User: The target is a DUF3263 domain-containing protein from Pseudomonadota: MSSKEVNNARKQAHQADAELNLHLEIFGDGLAKERGWKYLLGIDAIRYYLMQKHHWTPAQLRAMSYEDLRFAMTEEIQSSTAPRDAI

The starting binder is an antibody Fv: VH: QVQLVQSGAEVKKPGSSVKVSCKASGYNFSKKFINWVRQAPGQGLEYLGAILPRINLTNYNEKFKGRVTITADKSTSTAYMELSSLRSEDTAVYYCARFVAYDFGNEENSDVWGQGTMVTVSS VL: DVVMTQSPLSLPVTLGQPASISCRSSQSLLYAPGIEALYWFQQRPGQSPRRLIYQASYRDSGVPDRFSGSGSGTDFTLKISRVEAEDVGVYYCMQALHEPVTFGQGTKLEIK

A model of the two together, with the target as the first chain:
Amino acid sequence: MSSKEVNNARKQAHQADAELNLHLEIFGDGLAKERGWKYLLGIDAIRYYLMQKHHWTPAQLRAMSYEDLRFAMTEEIQSSTAPRDAI
Amino acid sequence: QVQLVQSGAEVKKPGSSVKVSCKASGYNFSKKFINWVRQAPGQGLEYLGAILPRINLTNYNEKFKGRVTITADKSTSTAYMELSSLRSEDTAVYYCARFVAYDFGNEENSDVWGQGTMVTVSS
Amino acid sequence: DVVMTQSPLSLPVTLGQPASISCRSSQSLLYAPGIEALYWFQQRPGQSPRRLIYQASYRDSGVPDRFSGSGSGTDFTLKISRVEAEDVGVYYCMQALHEPVTFGQGTKLEIK
Repeated sequence: MSSKEVNNARKQAHQADAELNLHLEIFGDGLAKERGWKYLLGIDAIRYYLMQKHHWTPAQLRAMSYEDLRFAMTEEIQSSTAPRDAI
Repeated sequence: QVQLVQSGAEVKKPGSSVKVSCKASGYNFSKKFINWVRQAPGQGLEYLGAILPRINLTNYNEKFKGRVTITADKSTSTAYMELSSLRSEDTAVYYCARFVAYDFGNEENSDVWGQGTMVTVSS
Repeated sequence: DVVMTQSPLSLPVTLGQPASISCRSSQSLLYAPGIEALYWFQQRPGQSPRRLIYQASYRDSGVPDRFSGSGSGTDFTLKISRVEAEDVGVYYCMQALHEPVTFGQGTKLEIK
């Protein structure tokens, strides 16, 4: 595989990851709206929700990558009607 | 009733390794972190790290990274902490503990500590 | 690492009198509005630690109401309104906001 092909594949992978992270943040905004949270949005809303559900400490939640957080939210994401658009 | 029961005391030589077990009962083991904390004789508490068994997620105190390995066996509801390259200053009581962010009077969600495991490192 | 500094380190108290233990962190422990990632533990002689207070001010179930916690940001206090003989032991504050989790040095409470 050429170096150009390798770099193009890397670019597409980074873009896909960014989209997944954005969708998780939008899902967090939806949770915050549903729960009436004024100050906890995006990924902070995700972490706060997981603290309430699993009683994990803030330090443990902050150490979780976006991938870890997305995995922990699997049931909520699969059962939701739709995430809110960021636009 | 939530319980954490640890393996018995150990005497080790410098340079060896120790593996302490922590068996959980009375709650869903896979869904809560198990934390490891030690206390040298007459000293305060020092955090080693933790594991979330469901996803095998580990967090380590950087001070011990490279010497501490924390694992879990979901089939037996048992967490393990292995400390390698032992030195005399590693002599301590080692605790496993389930920490939770908050508790609203629900025993399932309270903090729980194991009884402690004395590890003595001497030549 | 976040440094947790307790004072005093030794606290002799007369039975029935109040006791107060200070804990100062090197960084803010405010996680969210109204939520401080600060916890208090009691370790009686020869026993495992036991949590008394979570999130700076909430008592764990089964903890007597003579124990109270207060504070925010970097300054926190544990108070015992009337010390009883069973309160002898070492008290630790712990922060669980910043990795790694860190503890104060401990405050040894004794009956004089």

Where do they meet?

Expert: All structures and binding effects here are computed predictions, not measurements. HC and LC mark the antibody's heavy and light chains, each numbered sequentially; residues without a chain label are the target's.

The site centres on a loop, His55 to Thr57, and its flanking helices. HC Phe33 and HC Leu52 rest against Trp56, CDR-H3 gathers around His55, and CDR-H2 reaches Met64, Asp68 and Phe71. The light chain meets Leu40, Tyr48, Pro58 and Arg62.

User: What happens with HC Lys31 to Asn and HC Ala50 to Ile?

Expert: Predicted binding is about the same, so the start remains the running best. HC residue 31 hydrogen-bonds to Trp56 through its backbone with either side chain, and HC Ile50 only grazes Gln60 and Ala63. Nearby, some packing is gained, but HC Asn35 loses its hydrogen bond to Gln60.

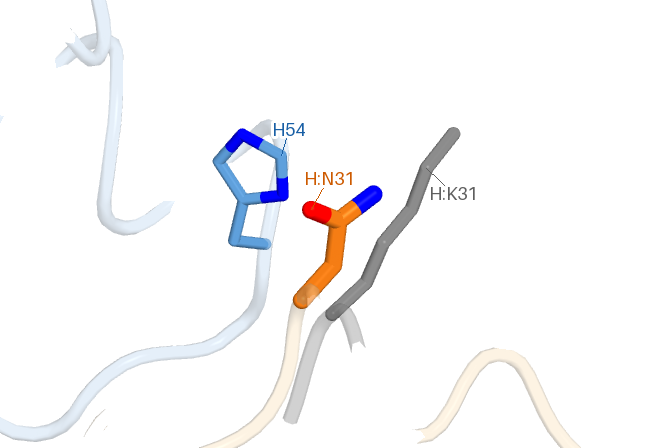
HC Lys31 to Asn near His54, with the old side chain gray, the new one orange and the target blue. Dashes in these pictures mark polar contacts in a single prediction; a bond that most other predictions lack is treated as absent in the text.

User: And LC Ala32 to Ile with LC Glu99 to Met?

Expert: This candidate is predicted to bind far better and becomes the running best. In CDR-L1, LC Ile32 keeps Leu40 and also reaches Tyr48. In CDR-L3, LC Met99 lies against Ala59 and Gln60, whereas glutamate touches Ala63. Added nonpolar surface probably suits these patches, though neither change can be credited alone.

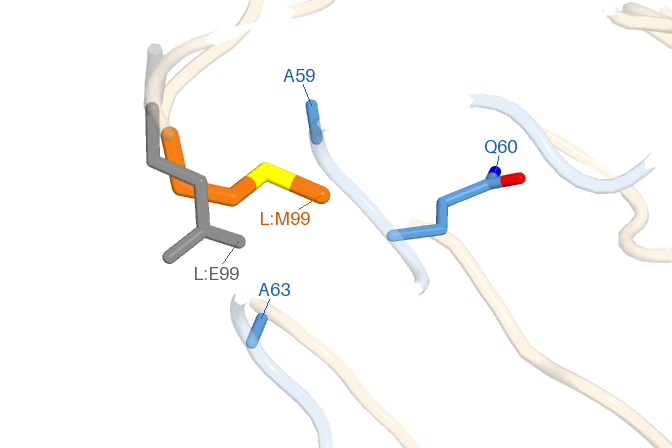
LC Glu99 to Met, with Ala59, Gln60 and Ala63.

User: What about HC Ile55 to Phe and LC Tyr31 to Leu?

Expert: Binding is predicted to hold steady, and neither is kept. HC Phe55 adds Ala72 to its Phe71 contact, while LC Leu31 retains Met51 and Pro58 but loses Arg62. The gain and loss may cancel.

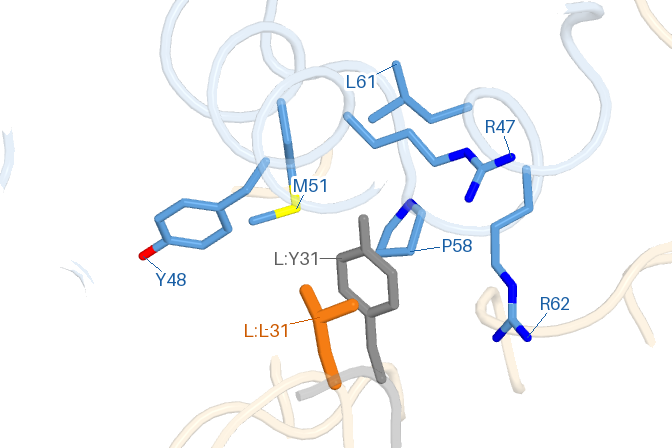
LC Tyr31 to Leu, near Met51, Pro58 and Arg62.

User: HC Ala101 to Leu, together with LC Ile32 to Leu?

Expert: The pair is predicted to weaken binding greatly. The complex cannot be modelled reliably, so there are no new contacts to compare. In the running best, HC Ala101 sits against Met51 and shares a backbone hydrogen bond with His55. Leucine may not fit there, though reshaping LC Ile32 could also matter.

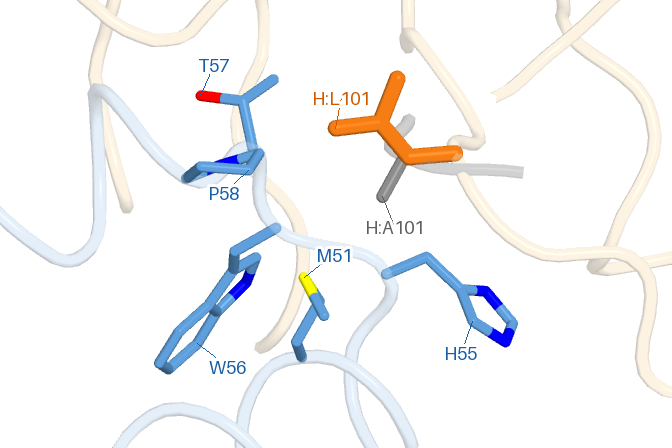
HC Ala101 to Leu, beside Met51, His55 and Trp56.

User: How do HC Val100 to Tyr and LC Ala96 to Tyr fare?

Expert: They are predicted to impair binding. Both positions keep their contacts, and LC Tyr96 adds Pro58. However, HC Ala101 and HC Tyr102 lose their packing against His55, suggesting that the extra bulk unsettles CDR-H3.

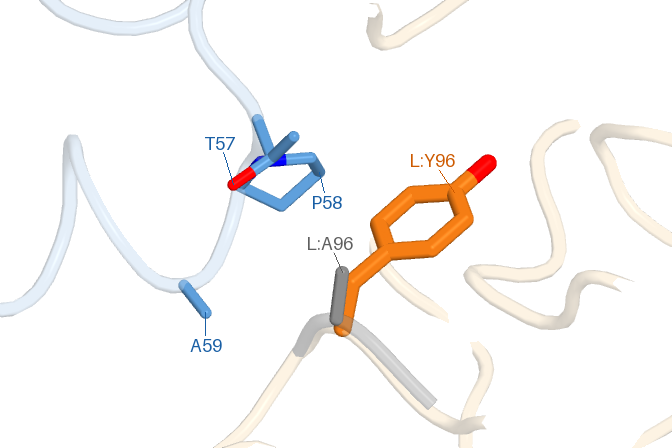
LC Ala96 to Tyr, with Thr57, Pro58 and Ala59.

User: Suppose HC Lys31 to Asn is paired with HC Leu57 to Phe?

Expert: That is predicted to improve binding, and both changes enter the running best. HC Asn31 now touches and hydrogen-bonds to His54. The ring of HC Phe57 covers Ala63 as well as leucine's partners, Met64 and Asp68. The earlier neutral candidate with HC Asn31 hints that the ring matters, but it also lacks the His54 bond, so either change could contribute.

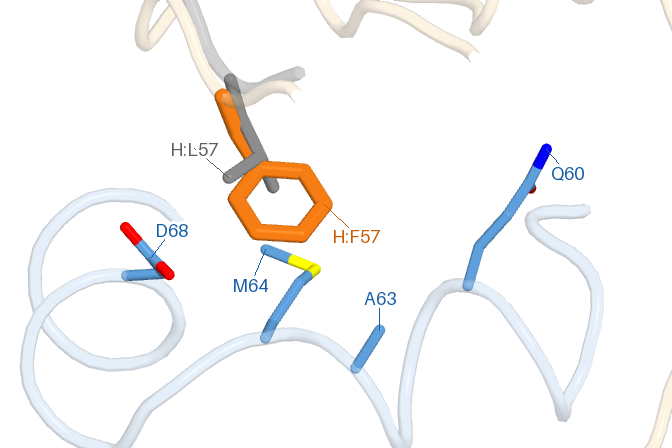
HC Leu57 to Phe, near Ala63, Met64 and Asp68.

User: What of LC Ala96 to Tyr with LC Leu97 to Tyr?

Expert: Predicted binding is essentially unchanged, so neither carries forward. Both rings reach Pro58 without evident benefit, and the backbone hydrogen bonds to Ala59 and Arg62 persist. Since LC Tyr96 is tolerated here, HC Tyr100 is the likelier cause of the earlier decline.

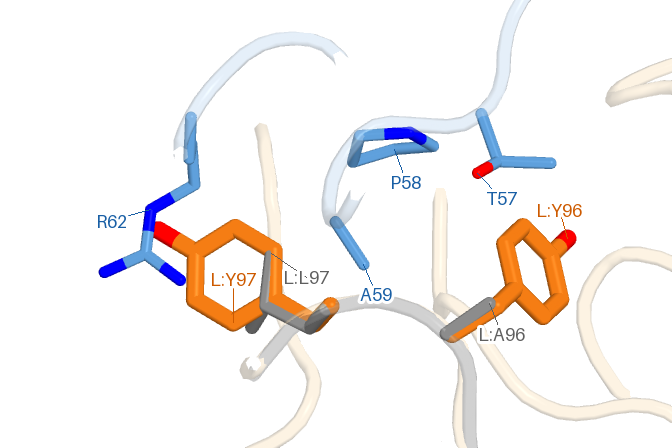
LC Ala96 to Tyr and LC Leu97 to Tyr, with Pro58, Ala59 and Arg62.

User: And HC Asn109 to His with LC Tyr31 to Ser?

Expert: This candidate is predicted to bind worse. HC residue 109 has no consistent partner before or after. LC Ser31 keeps Pro58 but loses Met51, plausibly because a small polar group cannot replace the ring's nonpolar surface.

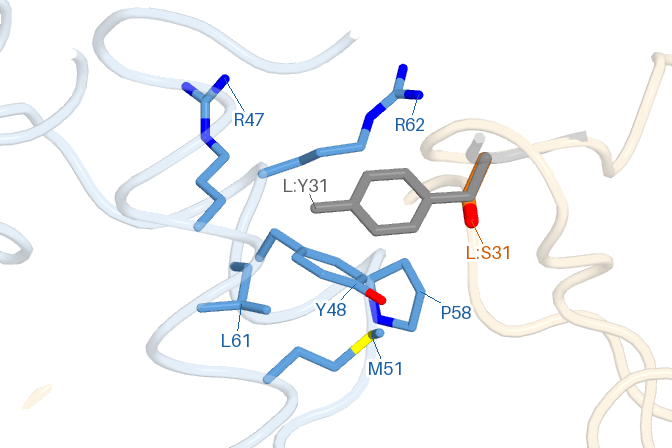
LC Tyr31 to Ser, beside Met51 and Pro58.

User: What follows from HC Phe33 to Met and HC Ile55 to Asn?

Expert: Weaker binding is predicted. HC Met33 retains Gln60 but gives up Trp56, and HC Asn55 retains Phe71 but gives up Asp68. Losing aromatic packing and placing an amide against a hydrophobic ring could each be costly.

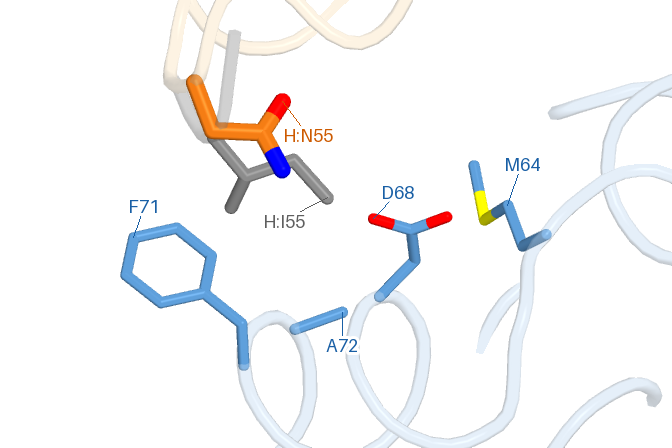
HC Ile55 to Asn, near Asp68 and Phe71.

User: HC Asn31 to Leu, along with HC Phe57 to Ala?

Expert: Together they are predicted to impair binding. HC Leu31 loses the His54 contacts, and HC Ala57 touches Asp68 but falls short of Ala63 and Met64. Either loss may be responsible.

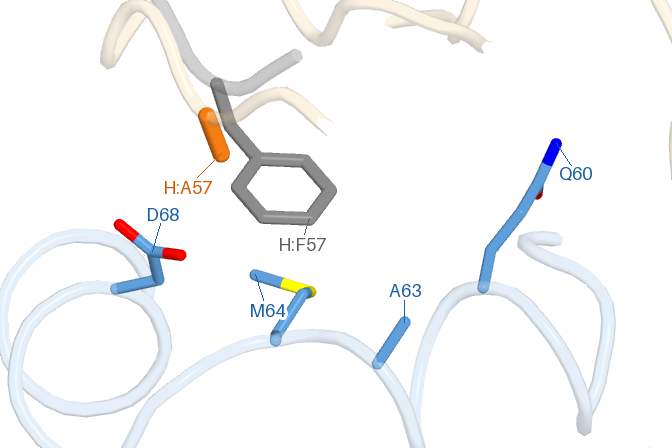
HC Phe57 to Ala, with Ala63, Met64 and Asp68.

User: How about HC Ile55 to Glu and HC Ala101 to Gly?

Expert: The candidate is predicted to bind far worse. HC Glu55 puts a negative charge near Asp68, where repulsion is likely. HC Gly101 preserves the backbone bond with His55 but lacks the methyl group that nestles against Met51 and His55.

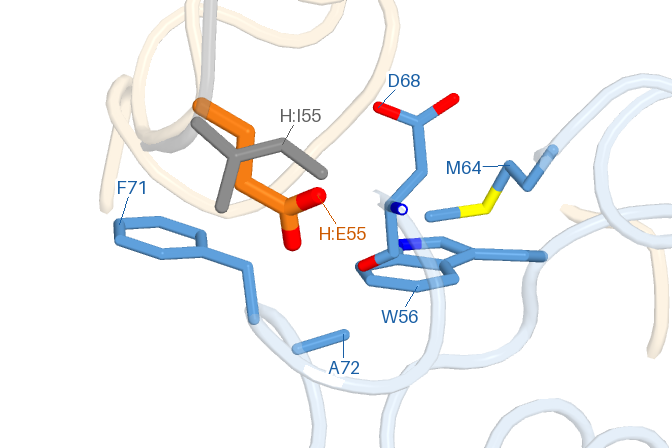
HC Ile55 to Glu, beside Asp68, Phe71 and Ala72.

User: And HC Arg54 to Pro with LC Leu97 to Gly?

Expert: These are predicted to weaken binding sharply. HC Pro54 cannot donate arginine's hydrogen bond to the Ala72 backbone and only brushes Phe71. LC Gly97 keeps its backbone bond to Arg62 but loses the side-chain packing. Proline and glycine may also alter their loops' flexibility.

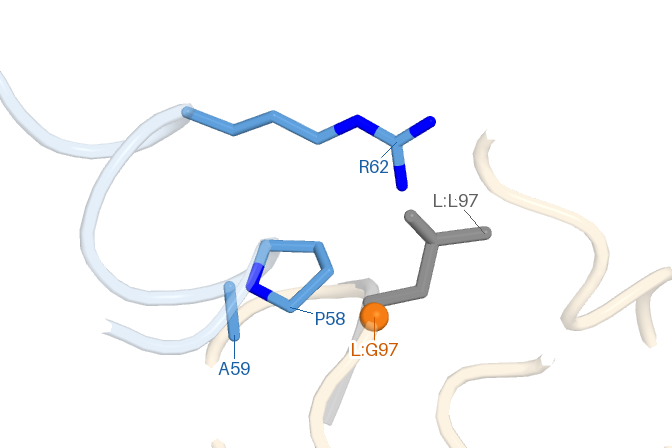
LC Leu97 to Gly, near Pro58, Ala59 and Arg62.

User: What do HC Phe33 to Tyr and LC Tyr31 to Phe do?

Expert: They are predicted to impair binding severely, which the contacts do little to explain. HC Tyr33 still meets Trp56 and Gln60, and LC Phe31 still meets Met51 and Pro58, although HC Asn31 loses its His54 bond. One possibility is that the hydroxyl added to HC residue 33 is poorly accommodated.

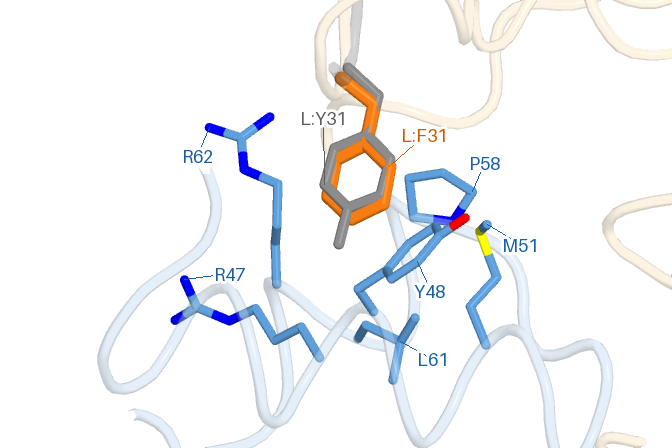
LC Tyr31 to Phe, with Met51, Pro58 and Arg62.

User: And if HC Phe33 to Tyr comes with HC Tyr102 to Val?

Expert: Far worse binding is predicted again. HC Val102 loses Met51 and the hydrogen bond to the Gln52 backbone, and hardly reaches His55. HC Tyr33 keeps its partners, but appearing in both of these steep declines makes it a suspect.

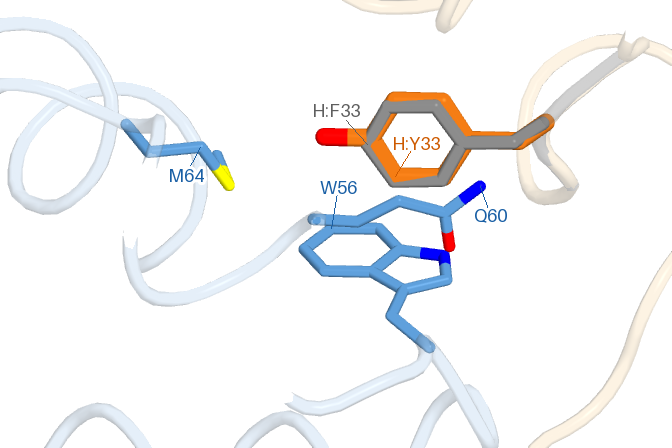
HC Phe33 to Tyr, beside Trp56, Gln60 and Met64.

User: What about HC Asn31 to Val with HC Tyr102 to Ala?

Expert: This candidate is predicted to bind about as well as the running best, which stays. HC Val31 touches His54 without a hydrogen bond, and HC Ala102 sheds nearly all the tyrosine's contacts. That bond and that ring therefore look dispensable, which strengthens the case against HC Tyr33.

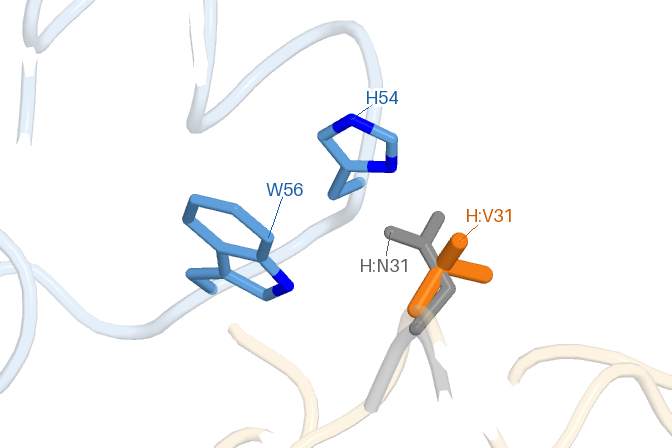
HC Asn31 to Val, near His54 and Trp56.

User: HC Arg54 to Gln, plus LC Tyr31 to Lys?

Expert: Binding is predicted to weaken greatly. HC Gln54 loses the bond to the Ala72 backbone, and LC Lys31 leaves Met51 and Pro58 without finding a lasting partner. Glutamine may be too short, and lysine's charge probably suits that nonpolar patch poorly.

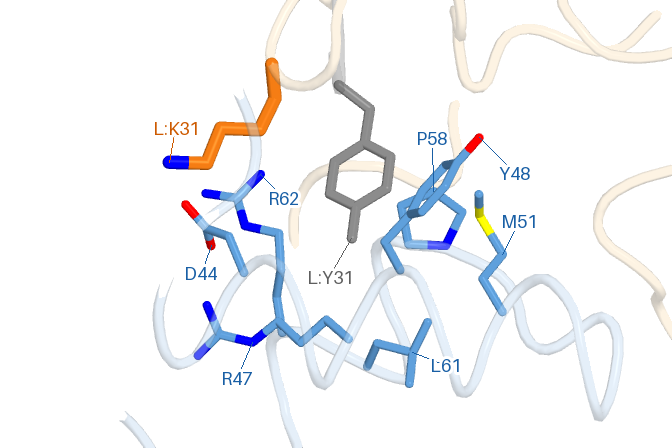
LC Tyr31 to Lys, with Arg47, Met51, Pro58 and Arg62.

User: How do HC Ile55 to Trp and LC Pro33 to Arg fare?

Expert: They are predicted to strengthen binding, and both join the running best. HC Trp55 keeps Asp68 and Phe71, spreads onto Trp56, Met64 and Ala72, and hydrogen-bonds to Asp68. Its broad ring and NH donor seem suited to a hydrophobic patch with an acidic edge. LC Arg33 lies along Trp37, Leu40 and Tyr48, where proline has no stable contact. Either change, or both, may supply the gain.

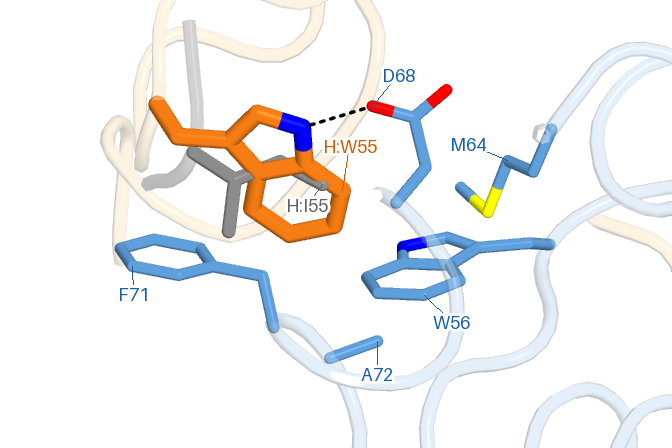
HC Ile55 to Trp, among Trp56, Met64, Asp68, Phe71 and Ala72.

User: Which candidate is best overall?

Expert: That one, which is predicted to bind far better than the start. It carries HC Asn31, HC Trp55, HC Phe57, LC Ile32, LC Arg33 and LC Met99.

Its sequence is: VH: QVQLVQSGAEVKKPGSSVKVSCKASGYNFSNKFINWVRQAPGQGLEYLGAILPRWNFTNYNEKFKGRVTITADKSTSTAYMELSSLRSEDTAVYYCARFVAYDFGNEENSDVWGQGTMVTVSS VL: DVVMTQSPLSLPVTLGQPASISCRSSQSLLYIRGIEALYWFQQRPGQSPRRLIYQASYRDSGVPDRFSGSGSGTDFTLKISRVEAEDVGVYYCMQALHMPVTFGQGTKLEIK

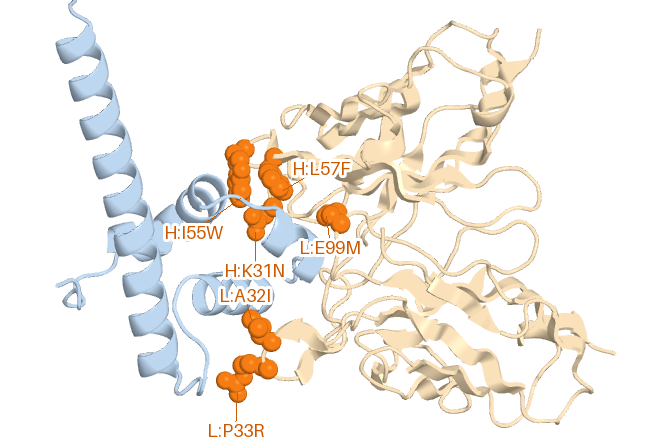
The final complex, with the target pale blue, the binder pale orange and side chains that differ from the start as orange spheres.

User: So what does this target want from a binder?

Expert: The predictions favor broad packing on both sides of the His55 to Thr57 loop, though paired changes make each preference an inference. On one side, they favor aromatic HC Trp55 and HC Phe57 over Met64 and its neighbours, with HC Arg54 reaching the Ala72 backbone. On the other, they favor the larger side chains of LC Ile32 and LC Arg33 against Leu40 and Tyr48, and uncharged LC Met99 by Ala59 and Gln60. At the centre, they favor HC Phe33 on Trp56, small HC Ala101 against His55, and tyrosine, or perhaps leucine, at LC position 31 over Met51 and Pro58.

They disfavor an acid near Asp68, tyrosine or methionine at HC position 33, extra bulk at HC positions 100 and 101, and serine or lysine at LC position 31. Trimming HC Arg54, HC Phe57 or LC Leu97 also accompanies weaker predicted binding.